# Side-chain swaps in an antibody Fv against a HicB-like antitoxin

The target was a HicB-like antitoxin domain-containing protein from Pleomorphomonas.

Target sequence: MAYAVALIHEEENSSFGVSFPDFPGCVSAASNLNDAIARAAVALAAHVKTLGENSQTLPALRTIDDIRRTLEIREAIIAAVPVDMPGKSIPVQITLNEHLLAALDRSAKASGTTRSDKIAEAIRASLRV

Starting Fv, numbered sequentially along each chain: VH: QVQLQESGPGLVKPSETLSLTCTVSGFPVSGSSWHWVRQAPGKGLEWLGVISKSGSTKYNTPFTSRLTISVDTSKNQFSLKLSSVTAADTAVYYCARFLLLALEHWGQGTLVTVSS VL: EIVLTQSPDFQSVTPKEKVTITCRASQSVDIFLHWYQQKPDQSPKLLIKHITTLASGIPSRFSGSGSGTDFTLTINSLEAEDAATYYCQQNLKYPPTFGQGTKLEIK

In silico complex, binder last:
Amino acid sequence: MAYAVALIHEEENSSFGVSFPDFPGCVSAASNLNDAIARAAVALAAHVKTLGENSQTLPALRTIDDIRRTLEIREAIIAAVPVDMPGKSIPVQITLNEHLLAALDRSAKASGTTRSDKIAEAIRASLRV
Amino acid sequence: QVQLQESGPGLVKPSETLSLTCTVSGFPVSGSSWHWVRQAPGKGLEWLGVISKSGSTKYNTPFTSRLTISVDTSKNQFSLKLSSVTAADTAVYYCARFLLLALEHWGQGTLVTVSS
Amino acid sequence: EIVLTQSPDFQSVTPKEKVTITCRASQSVDIFLHWYQQKPDQSPKLLIKHITTLASGIPSRFSGSGSGTDFTLTINSLEAEDAATYYCQQNLKYPPTFGQGTKLEIK
Repeated sequence: MAYAVALIHEEENSSFGVSFPDFPGCVSAASNLNDAIARAAVALAAHVKTLGENSQTLPALRTIDDIRRTLEIREAIIAAVPVDMPGKSIPVQITLNEHLLAALDRSAKASGTTRSDKIAEAIRASLRV
Repeated sequence: QVQLQESGPGLVKPSETLSLTCTVSGFPVSGSSWHWVRQAPGKGLEWLGVISKSGSTKYNTPFTSRLTISVDTSKNQFSLKLSSVTAADTAVYYCARFLLLALEHWGQGTLVTVSS
Repeated sequence: EIVLTQSPDFQSVTPKEKVTITCRASQSVDIFLHWYQQKPDQSPKLLIKHITTLASGIPSRFSGSGSGTDFTLTINSLEAEDAATYYCQQNLKYPPTFGQGTKLEIK
């Protein structure tokens, strides 16, 4: 279970807003603190899922201490929100036929993606995932 | 609705103390951090300082020796005092409420002229 | 102290045009960059918080983008009522600071 830092703050009319420094644009709000946190967790999960599905780079998750070290203006509640990150990218070493690998690299270049992304795409297609 | 209204003398003599009050309606003054920002005529915005929920203050560096921000919970107000004023302190003074790490609620502003 | 430098200082624009205002910070401000609109003889009004999030009641023609040190406010189809001065502001470190402002006028 990974954790993303959330900033929770009071908004107009006694509502609460939440933002995530590591995920710009991922925000939520609600009429009370507990609901704001719950909705933020849901918004974060959806945001992370979309990044993973689009094969976009996932940000490194900073800790509360990391955020506190740089954020001098502390007028918000700082919390850690649990999130299921898409599986971590693990370096692996594989051996492939040189002609197959060259064909793969040409396909990745033509699609504007990386070797690793093309391999992952092929594996997903093979596994029906 | 939260409303902020500045009040105080519009004219202050050089070397005297500029004193302003912000009256807060619709929200307890003890429940938030409160800011002062000013704007010299034809110029940009300059942050002066803040008083937090705990009563702690922070002031912009040029004002640390001259500026005092305080709260009066019985009147639901917070105040600014700026001592030893000069013509350079002529500005519109705004009070503001800090929300979402941003200044979301601003008073109407009050012009203070420093002149003999 | 973190210095915010806006560009341009002034722009005369035709209604319905796309307008872009930039803000450059002297060091990273993370996501703690906000935009304010100030119409003549009025107090500032928050437009955008945390780079991209529209404040309540702000029309969707306004948008924000950028990261770290380089930020942009965009008005996709300028309306006559958008004639104002625009300020960026950082709230990461004390003191909070504002850009020098960008004044938009209607041709």

All structures and binding outcomes described here were computed predictions, and none was measured in an experiment.

## Light-chain Ile31 to Phe

In the model, swapping light-chain Ile31 to Phe appeared to leave the antibody about as good at binding as the starting design. In CDR-L1, isoleucine had rested on target Pro21 and Pro24. The larger ring kept Pro21 and traded Pro24 for Leu7, Ser19 and Phe20, but light-chain Lys93 lost its salt bridge to target Glu72. The gains and losses may have cancelled, and the swap was not kept.

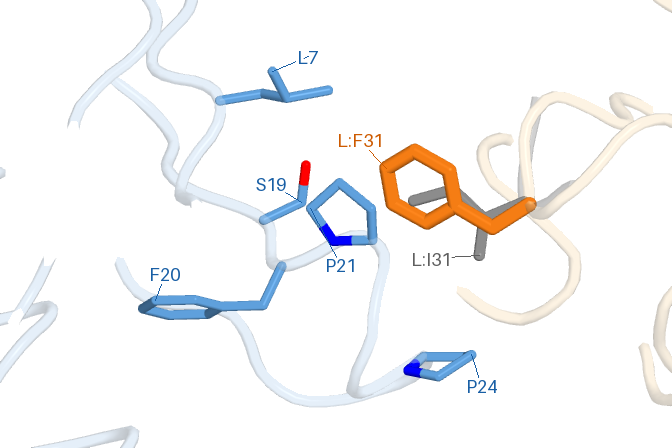
Light-chain Ile31 to Phe, with the old side chain in gray, the new one in orange, and target Leu7, Ser19, Phe20, Pro21 and Pro24 in blue. Each close-up shows one of several predicted models, with close polar atoms joined by dashes; the text goes by what most predictions agree on, which may be fewer bonds.

## Heavy-chain Ser52 to Asp and light-chain Asp30 to Gly

Binding was evaluated for heavy-chain Ser52 to Asp with light-chain Asp30 to Gly, and the pair was predicted to hurt it. Ser52 in CDR-H2 had made no steady contact, while Asp30 in CDR-L1 had formed a salt bridge with target Arg62. The variant could not be placed reliably on the target. Glycine could not have made that bridge, and the new aspartate may have been repelled by the target's glutamates, but neither cause was isolated. Both swaps were dropped.

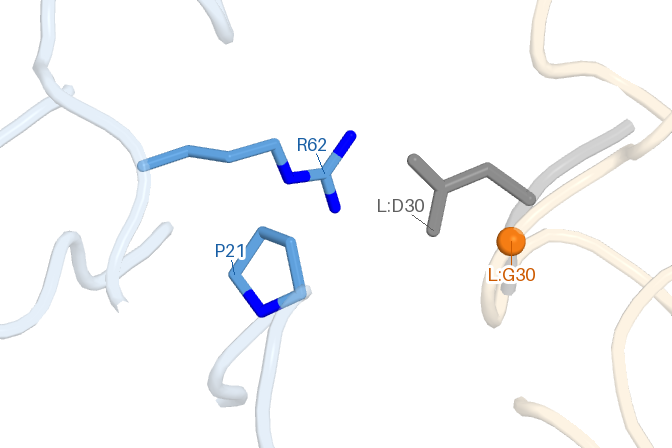
Light-chain Asp30 to Gly beside target Pro21 and Arg62.

## Light-chain Asn91 to Tyr

Relative to the starting design, light-chain Asn91 to Tyr seemed to disfavor complex formation in the model. The asparagine in CDR-L3 had lain against target Ile73, and no dependable bound structure emerged with tyrosine. Its ring may have been too large for the space, and Asn91 stayed.

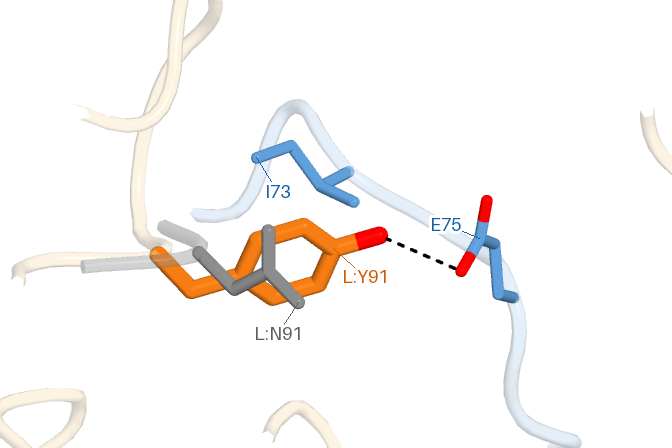
Light-chain Asn91 to Tyr with target Ile73 and Glu75.

## Heavy-chain Phe98 to Thr and light-chain Leu92 to Phe

The model indicated that heavy-chain Phe98 to Thr with light-chain Leu92 to Phe weakened the interface. Phe98 in CDR-H3 had leaned on target Glu75. Leu92 in CDR-L3 had touched target Thr70 and Leu71 and shared a backbone hydrogen bond with Glu72. The variant's position was uncertain, so lost packing at one site and crowding at the other were only possible explanations. Neither swap was kept.

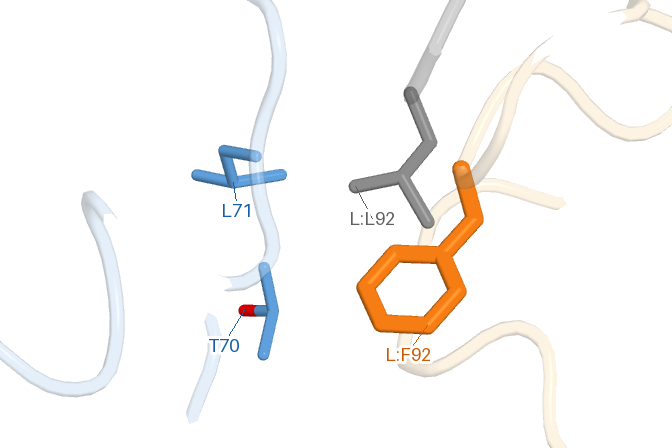
Light-chain Leu92 to Phe next to target Thr70 and Leu71.

## Heavy-chain Arg97 to Thr

In the computed complex, the heavy-chain Arg97 to Thr variant bound less favorably than the starting design. This CDR-H3 arginine had only grazed target Glu10, and the variant gave no trustworthy arrangement, so the contacts did not explain the result. Arginine may have supported the loop or supplied useful charge near the acidic surface, and it was retained.

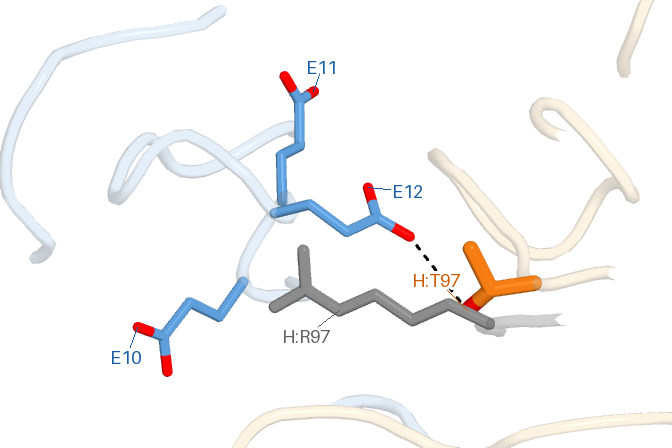
Heavy-chain Arg97 to Thr with target Glu10, Glu11 and Glu12.

## Heavy-chain Phe98 to Arg and Leu99 to Thr

In the model, heavy-chain Phe98 to Arg with Leu99 to Thr appeared to leave the antibody worse at binding. In CDR-H3, Phe98 had covered target Glu75, and Leu99 had lain along the target strand carrying Glu10, Glu11 and Glu12. No clear binding mode was found afterwards. The added positive charge perhaps failed to make up for two lost hydrophobic side chains, and the pair was set aside.

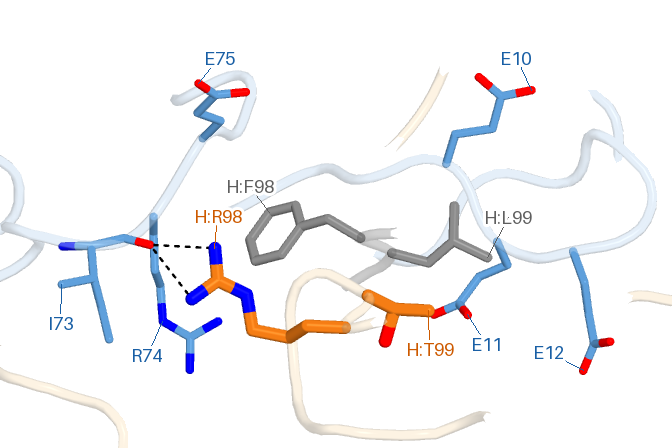
Heavy-chain Leu99 to Thr and Phe98 to Arg with target Glu10, Glu11, Glu12, Ile73, Arg74 and Glu75.

## Heavy-chain Leu99 to Lys and light-chain Asn91 to His

Heavy-chain Leu99 to Lys was evaluated with light-chain Asn91 to His, and together they neither helped nor hurt predicted binding appreciably. Lys99 packed against only Glu11 of the three target glutamates but formed salt bridges with Glu11 and Glu12, and heavy-chain Arg97 also paired with Glu12. His91 kept the contact with target Ile73.

Other contacts disappeared, including the bridge from light-chain Lys93 to target Glu72. Those losses, and the cost of stripping water from charged groups, may have offset the new ion pairs. The starting design remained the best design so far.

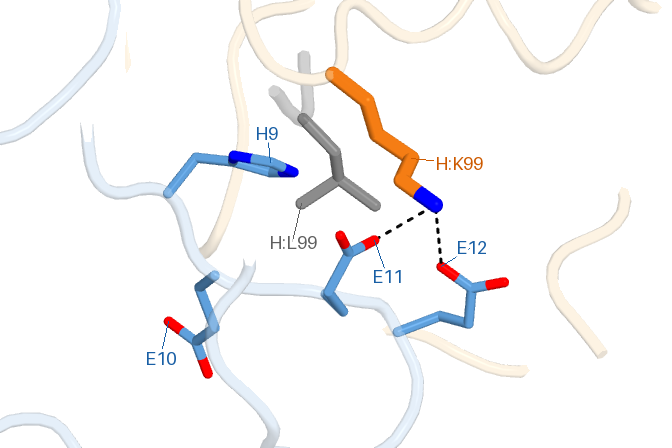
Heavy-chain Leu99 to Lys beside target His9, Glu10, Glu11 and Glu12.

## Heavy-chain Leu100 to Ser and light-chain Leu92 to Val

Relative to the starting design, heavy-chain Leu100 to Ser with light-chain Leu92 to Val was predicted to favor complex formation by a large margin. Leu100 in CDR-H3 had simply rested on target His9. Serine instead made a backbone-to-backbone hydrogen bond with target Glu10 and another hydrogen bond with Glu11. Heavy-chain Lys53 gained a salt bridge to target Glu10, and heavy-chain Leu101 took over the contact with His9.

Val92 preserved leucine's contacts and added a backbone hydrogen bond with target Ile73. The smaller side chains may have let both loops approach the target backbone, although this variant alone could not divide the credit. It became the best design so far.

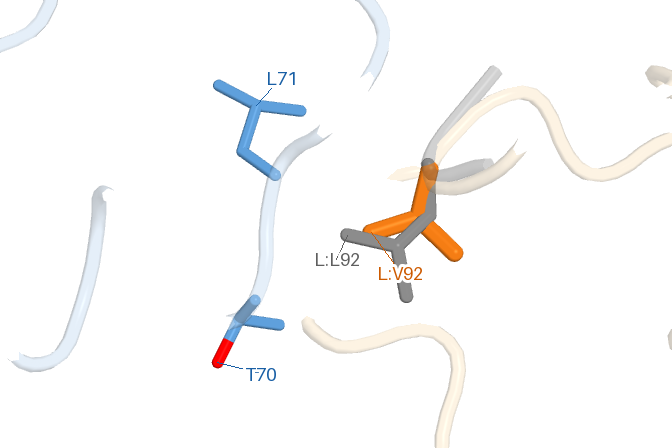
Light-chain Leu92 to Val with target Thr70 and Leu71.

## Heavy-chain Phe98 to Ile and light-chain Tyr94 to Leu

According to the model, heavy-chain Phe98 to Ile with light-chain Tyr94 to Leu left the interface about as strong as in the best design so far. Phe98 had by then touched target Ile73 and Glu75, and isoleucine kept only Glu75. In CDR-L3, Leu94 lost tyrosine's packing against target Glu72 and Ile73 but held the backbone hydrogen bond to Glu72.

Target Glu10 exchanged its bridge with heavy-chain Lys53 for one with Arg97 and a hydrogen bond from heavy-chain Ser32, which may have compensated. Neither aromatic ring seemed essential, but the swaps were not carried forward.

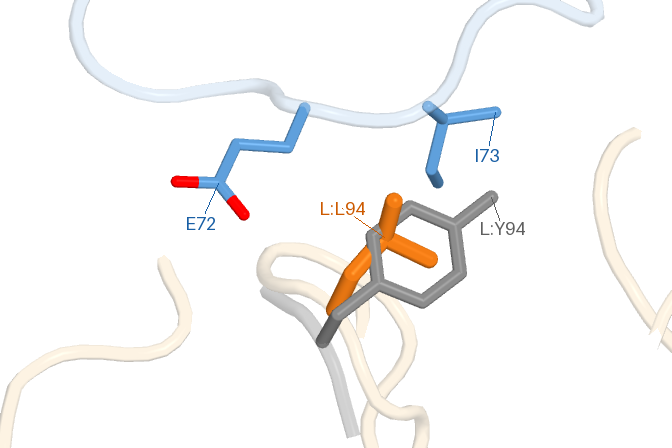
Light-chain Tyr94 to Leu next to target Glu72 and Ile73.

## Heavy-chain Leu99 to Met

In the modelled complex, the heavy-chain Leu99 to Met variant bound about as favorably as the best design so far. Methionine covered the same three target glutamates, and target Glu10 again traded heavy-chain Lys53 for Ser32 and Arg97. A similarly sized hydrophobic side chain apparently did the same job, and Leu99 stayed.

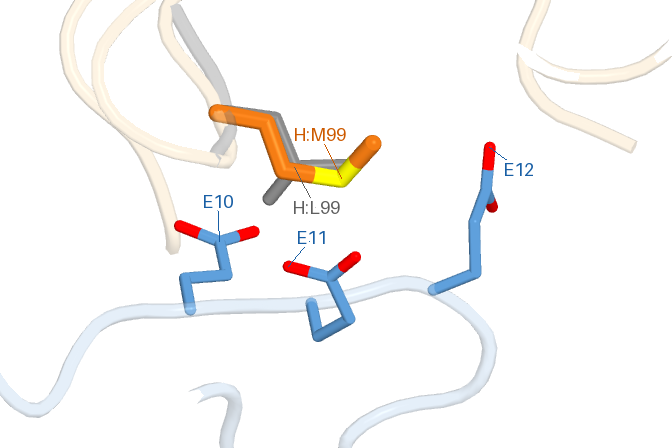
Heavy-chain Leu99 to Met alongside target Glu10, Glu11 and Glu12.

## Light-chain Asp30 to Ile

In the model, light-chain Asp30 to Ile appeared to leave the antibody better at binding. The salt bridge with target Arg62 gave way to packing against Pro21, Arg62 and Thr70. Light-chain Ile51 also reached target Pro24, while light-chain Lys93 lost a hydrogen bond to the target Thr70 backbone. The proline ring and the carbon stem of arginine offered nonpolar surface, and covering it was probably worth more than the ion pair. Ile30 was carried forward.

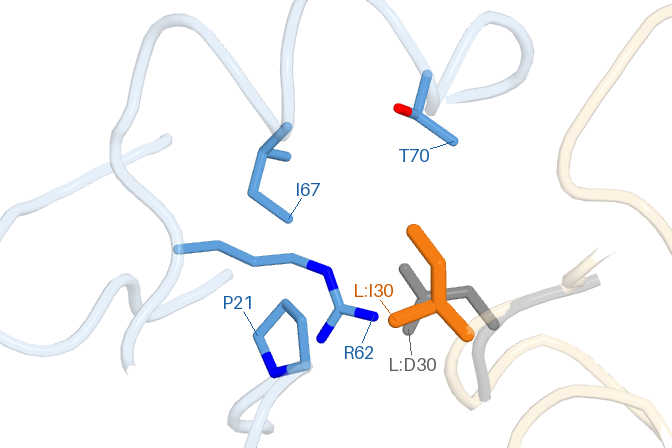
Light-chain Asp30 to Ile with target Pro21, Arg62, Ile67 and Thr70.

## Heavy-chain Leu101 to Ile and light-chain Phe32 to Lys

Binding was evaluated for heavy-chain Leu101 to Ile with light-chain Phe32 to Lys, which hurt it severely in the prediction. Leu101 in CDR-H3 had touched target Leu7 and His9, and Phe32 in CDR-L1 had touched target Leu7 and Leu71. Both replacements lost Leu7, and heavy-chain Ser100 exchanged its backbone pairing with target Glu10 for a different hydrogen bond. Uncovering Leu7 and placing a charge against a hydrophobic patch were plausible causes, though the two swaps were not separated. Both were discarded.

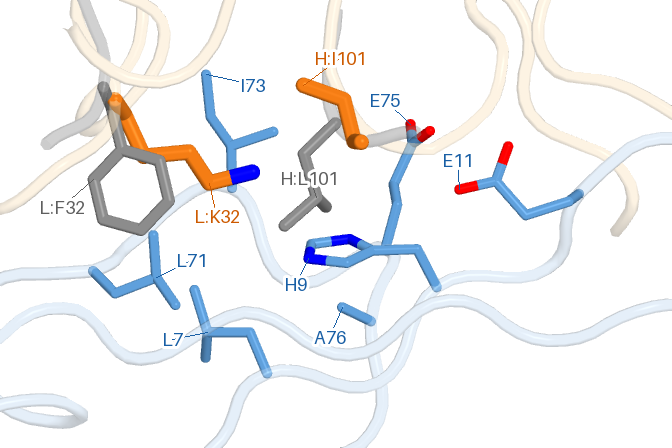
Heavy-chain Leu101 to Ile and light-chain Phe32 to Lys with target Leu7, His9, Glu11, Leu71, Ile73, Glu75 and Ala76.

## Heavy-chain Ser100 to Met and light-chain Phe32 to Leu

Relative to the best design so far, heavy-chain Ser100 to Met with light-chain Phe32 to Leu seemed to disfavor the modelled complex. Methionine kept the backbone bond with target Glu10 and lay against His9 and Glu11, but gave up serine's hydrogen bond to Glu11. Leu32 only brushed target Leu7 and Leu71, where the ring had packed. Salt bridges from light-chain Lys49 to target Glu11 and light-chain Lys93 to target Glu72 also disappeared. Lost polar contacts, looser packing or both could have been responsible, and Ser100 and Phe32 stayed.

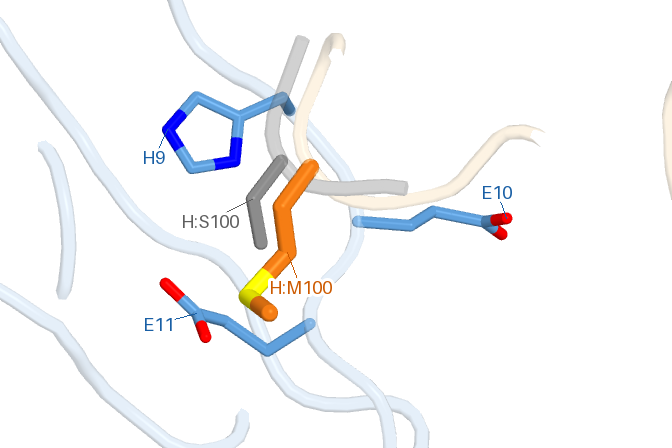
Heavy-chain Ser100 to Met beside target His9, Glu10 and Glu11.

## Light-chain Val92 to Leu

The model indicated that light-chain Val92 to Leu, a return to the starting residue, strengthened the interface. Leucine kept the contacts with target Thr70, Leu71 and Glu72 but lost the backbone bond with Ile73. Light-chain Ile30 and Pro96 lost touch with target Thr70 and Ile73, respectively. The benefit may have arisen at heavy-chain Leu101, which spread onto target Ile73, Glu75 and Ala76.

Leu92 was kept. The result suggested that heavy-chain Ser100 had driven the earlier paired gain, although light-chain position 30 had changed in between.

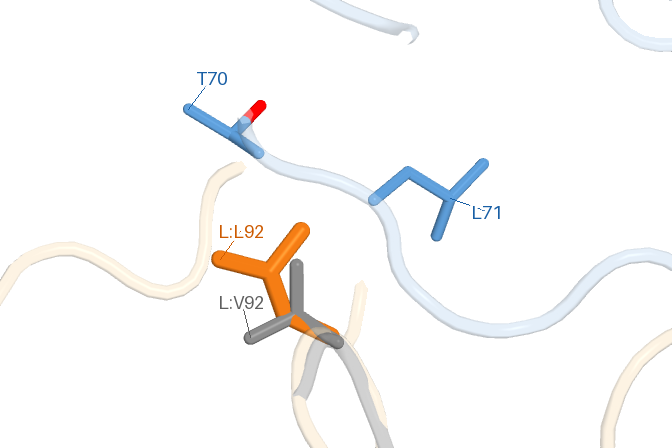
Light-chain Val92 to Leu with target Thr70 and Leu71.

## Heavy-chain Leu101 to His and light-chain Ile30 to Trp

In the calculations, the variant with heavy-chain Leu101 to His and light-chain Ile30 to Trp bound far less favorably than the best design so far. Leu101 had contacted target His9, Ile73, Glu75 and Ala76, and Ile30 had contacted target Pro21 and Arg62. The new complex was too uncertain to assign contacts. Histidine may have been too polar for its site, or tryptophan too bulky, and neither was adopted.

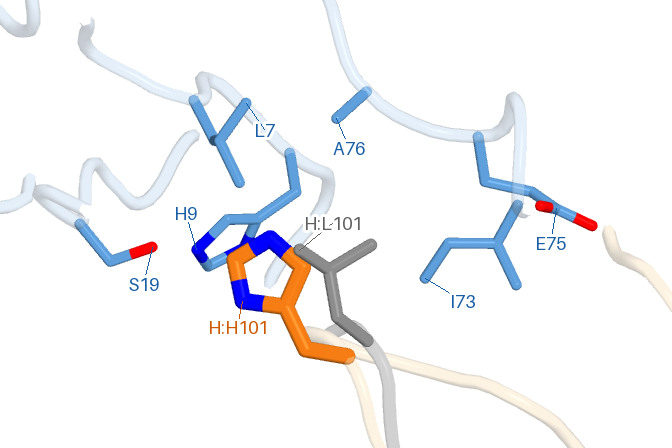
Heavy-chain Leu101 to His, laid onto the earlier design's pose, with target Leu7, His9, Ser19, Ile73, Glu75 and Ala76.

## Light-chain Leu92 to Lys

In the model, light-chain Leu92 to Lys appeared to leave the antibody far worse at binding. Lysine retained target Thr70 and the backbone bond with Glu72 but lost Leu71. Heavy-chain Leu101 and light-chain Tyr94 both parted from target Ile73. This single swap suggested that a charge here disrupted hydrophobic packing across both chains, and Leu92 remained.

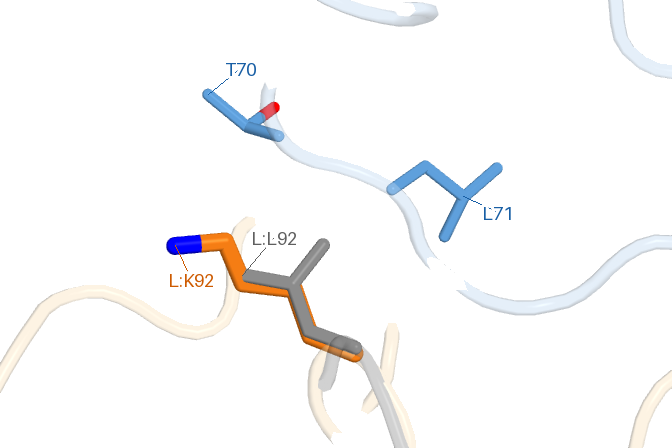
Light-chain Leu92 to Lys next to target Thr70 and Leu71.

## Light-chain Ile31 to Phe and Pro96 to Phe

Light-chain Ile31 to Phe and Pro96 to Phe were evaluated together and helped predicted binding. Phe31 kept target Pro21 and Pro24 while adding Leu7, Ser19 and Phe20. In CDR-L3, Phe96 reached target Ile73, where proline had no longer made steady contact. Light-chain Phe32 also gained target Ile73, and light-chain Ile30 shifted from target Pro21 to Ile67.

Phe31 alone had made little difference in the starting design, so the gain could have come from Phe96, from the combination, or from a better fit of Phe31 in the altered interface. Both swaps were kept.

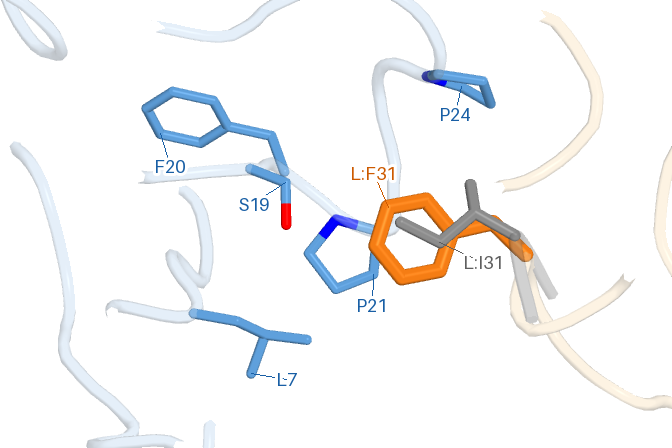
Light-chain Ile31 to Phe with target Leu7, Ser19, Phe20, Pro21 and Pro24.

## Heavy-chain Ser100 with light-chain Ile30, Phe31 and Phe96

This last variant was the best overall, with a confidently modelled interface and far better predicted binding than the start. It differed by heavy-chain Leu100 to Ser and light-chain Asp30 to Ile, Ile31 to Phe and Pro96 to Phe.

Final Fv: VH: QVQLQESGPGLVKPSETLSLTCTVSGFPVSGSSWHWVRQAPGKGLEWLGVISKSGSTKYNTPFTSRLTISVDTSKNQFSLKLSSVTAADTAVYYCARFLSLALEHWGQGTLVTVSS VL: EIVLTQSPDFQSVTPKEKVTITCRASQSVIFFLHWYQQKPDQSPKLLIKHITTLASGIPSRFSGSGSGTDFTLTINSLEAEDAATYYCQQNLKYPFTFGQGTKLEIK

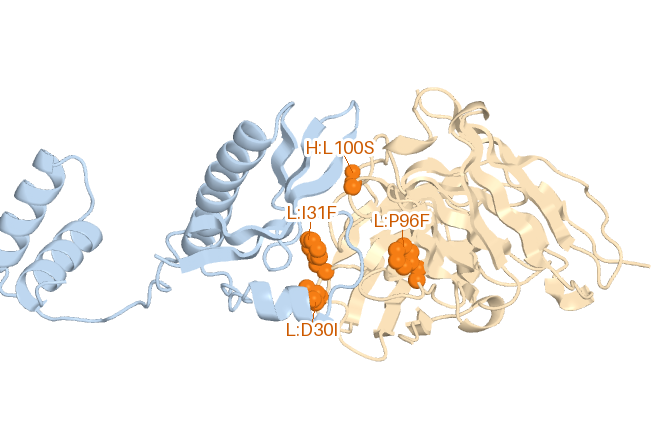
The whole final complex, with the target in pale blue, the antibody in pale orange and the side chains that differ from the start as orange spheres.

## What the predictions favored

Along the target's acidic strand, Glu10 to Glu12, the predictions favored a small hydrogen-bonding serine at heavy-chain position 100, paired backbone to backbone with target Glu10. Heavy-chain Lys53 and light-chain Lys49 supplied complementary charge, and heavy-chain Arg97 was preferred to threonine. Leucine and methionine served about equally at heavy-chain position 99, while variants adding positive charge at 98 or 99 brought no gain.

On the target's nonpolar surface of Leu7, Pro21, Pro24, Ile67, Leu71 and Ile73, the predictions favored hydrophobic cover. This came from aliphatic side chains at heavy-chain 101 and light-chain 30 and 92, and from phenylalanines at light-chain 31, 32 and 96. Backbone hydrogen bonds from light-chain 92 and 94 tied CDR-L3 to target Glu72.

The clearest things to avoid were lysine at light-chain 92 and tyrosine at light-chain 91. Paired swaps also argued, less directly, against replacing light-chain Phe32 or heavy-chain Leu101. Despite the target's many glutamates, the predictions rewarded close hydrophobic fit and backbone pairing more than added charge.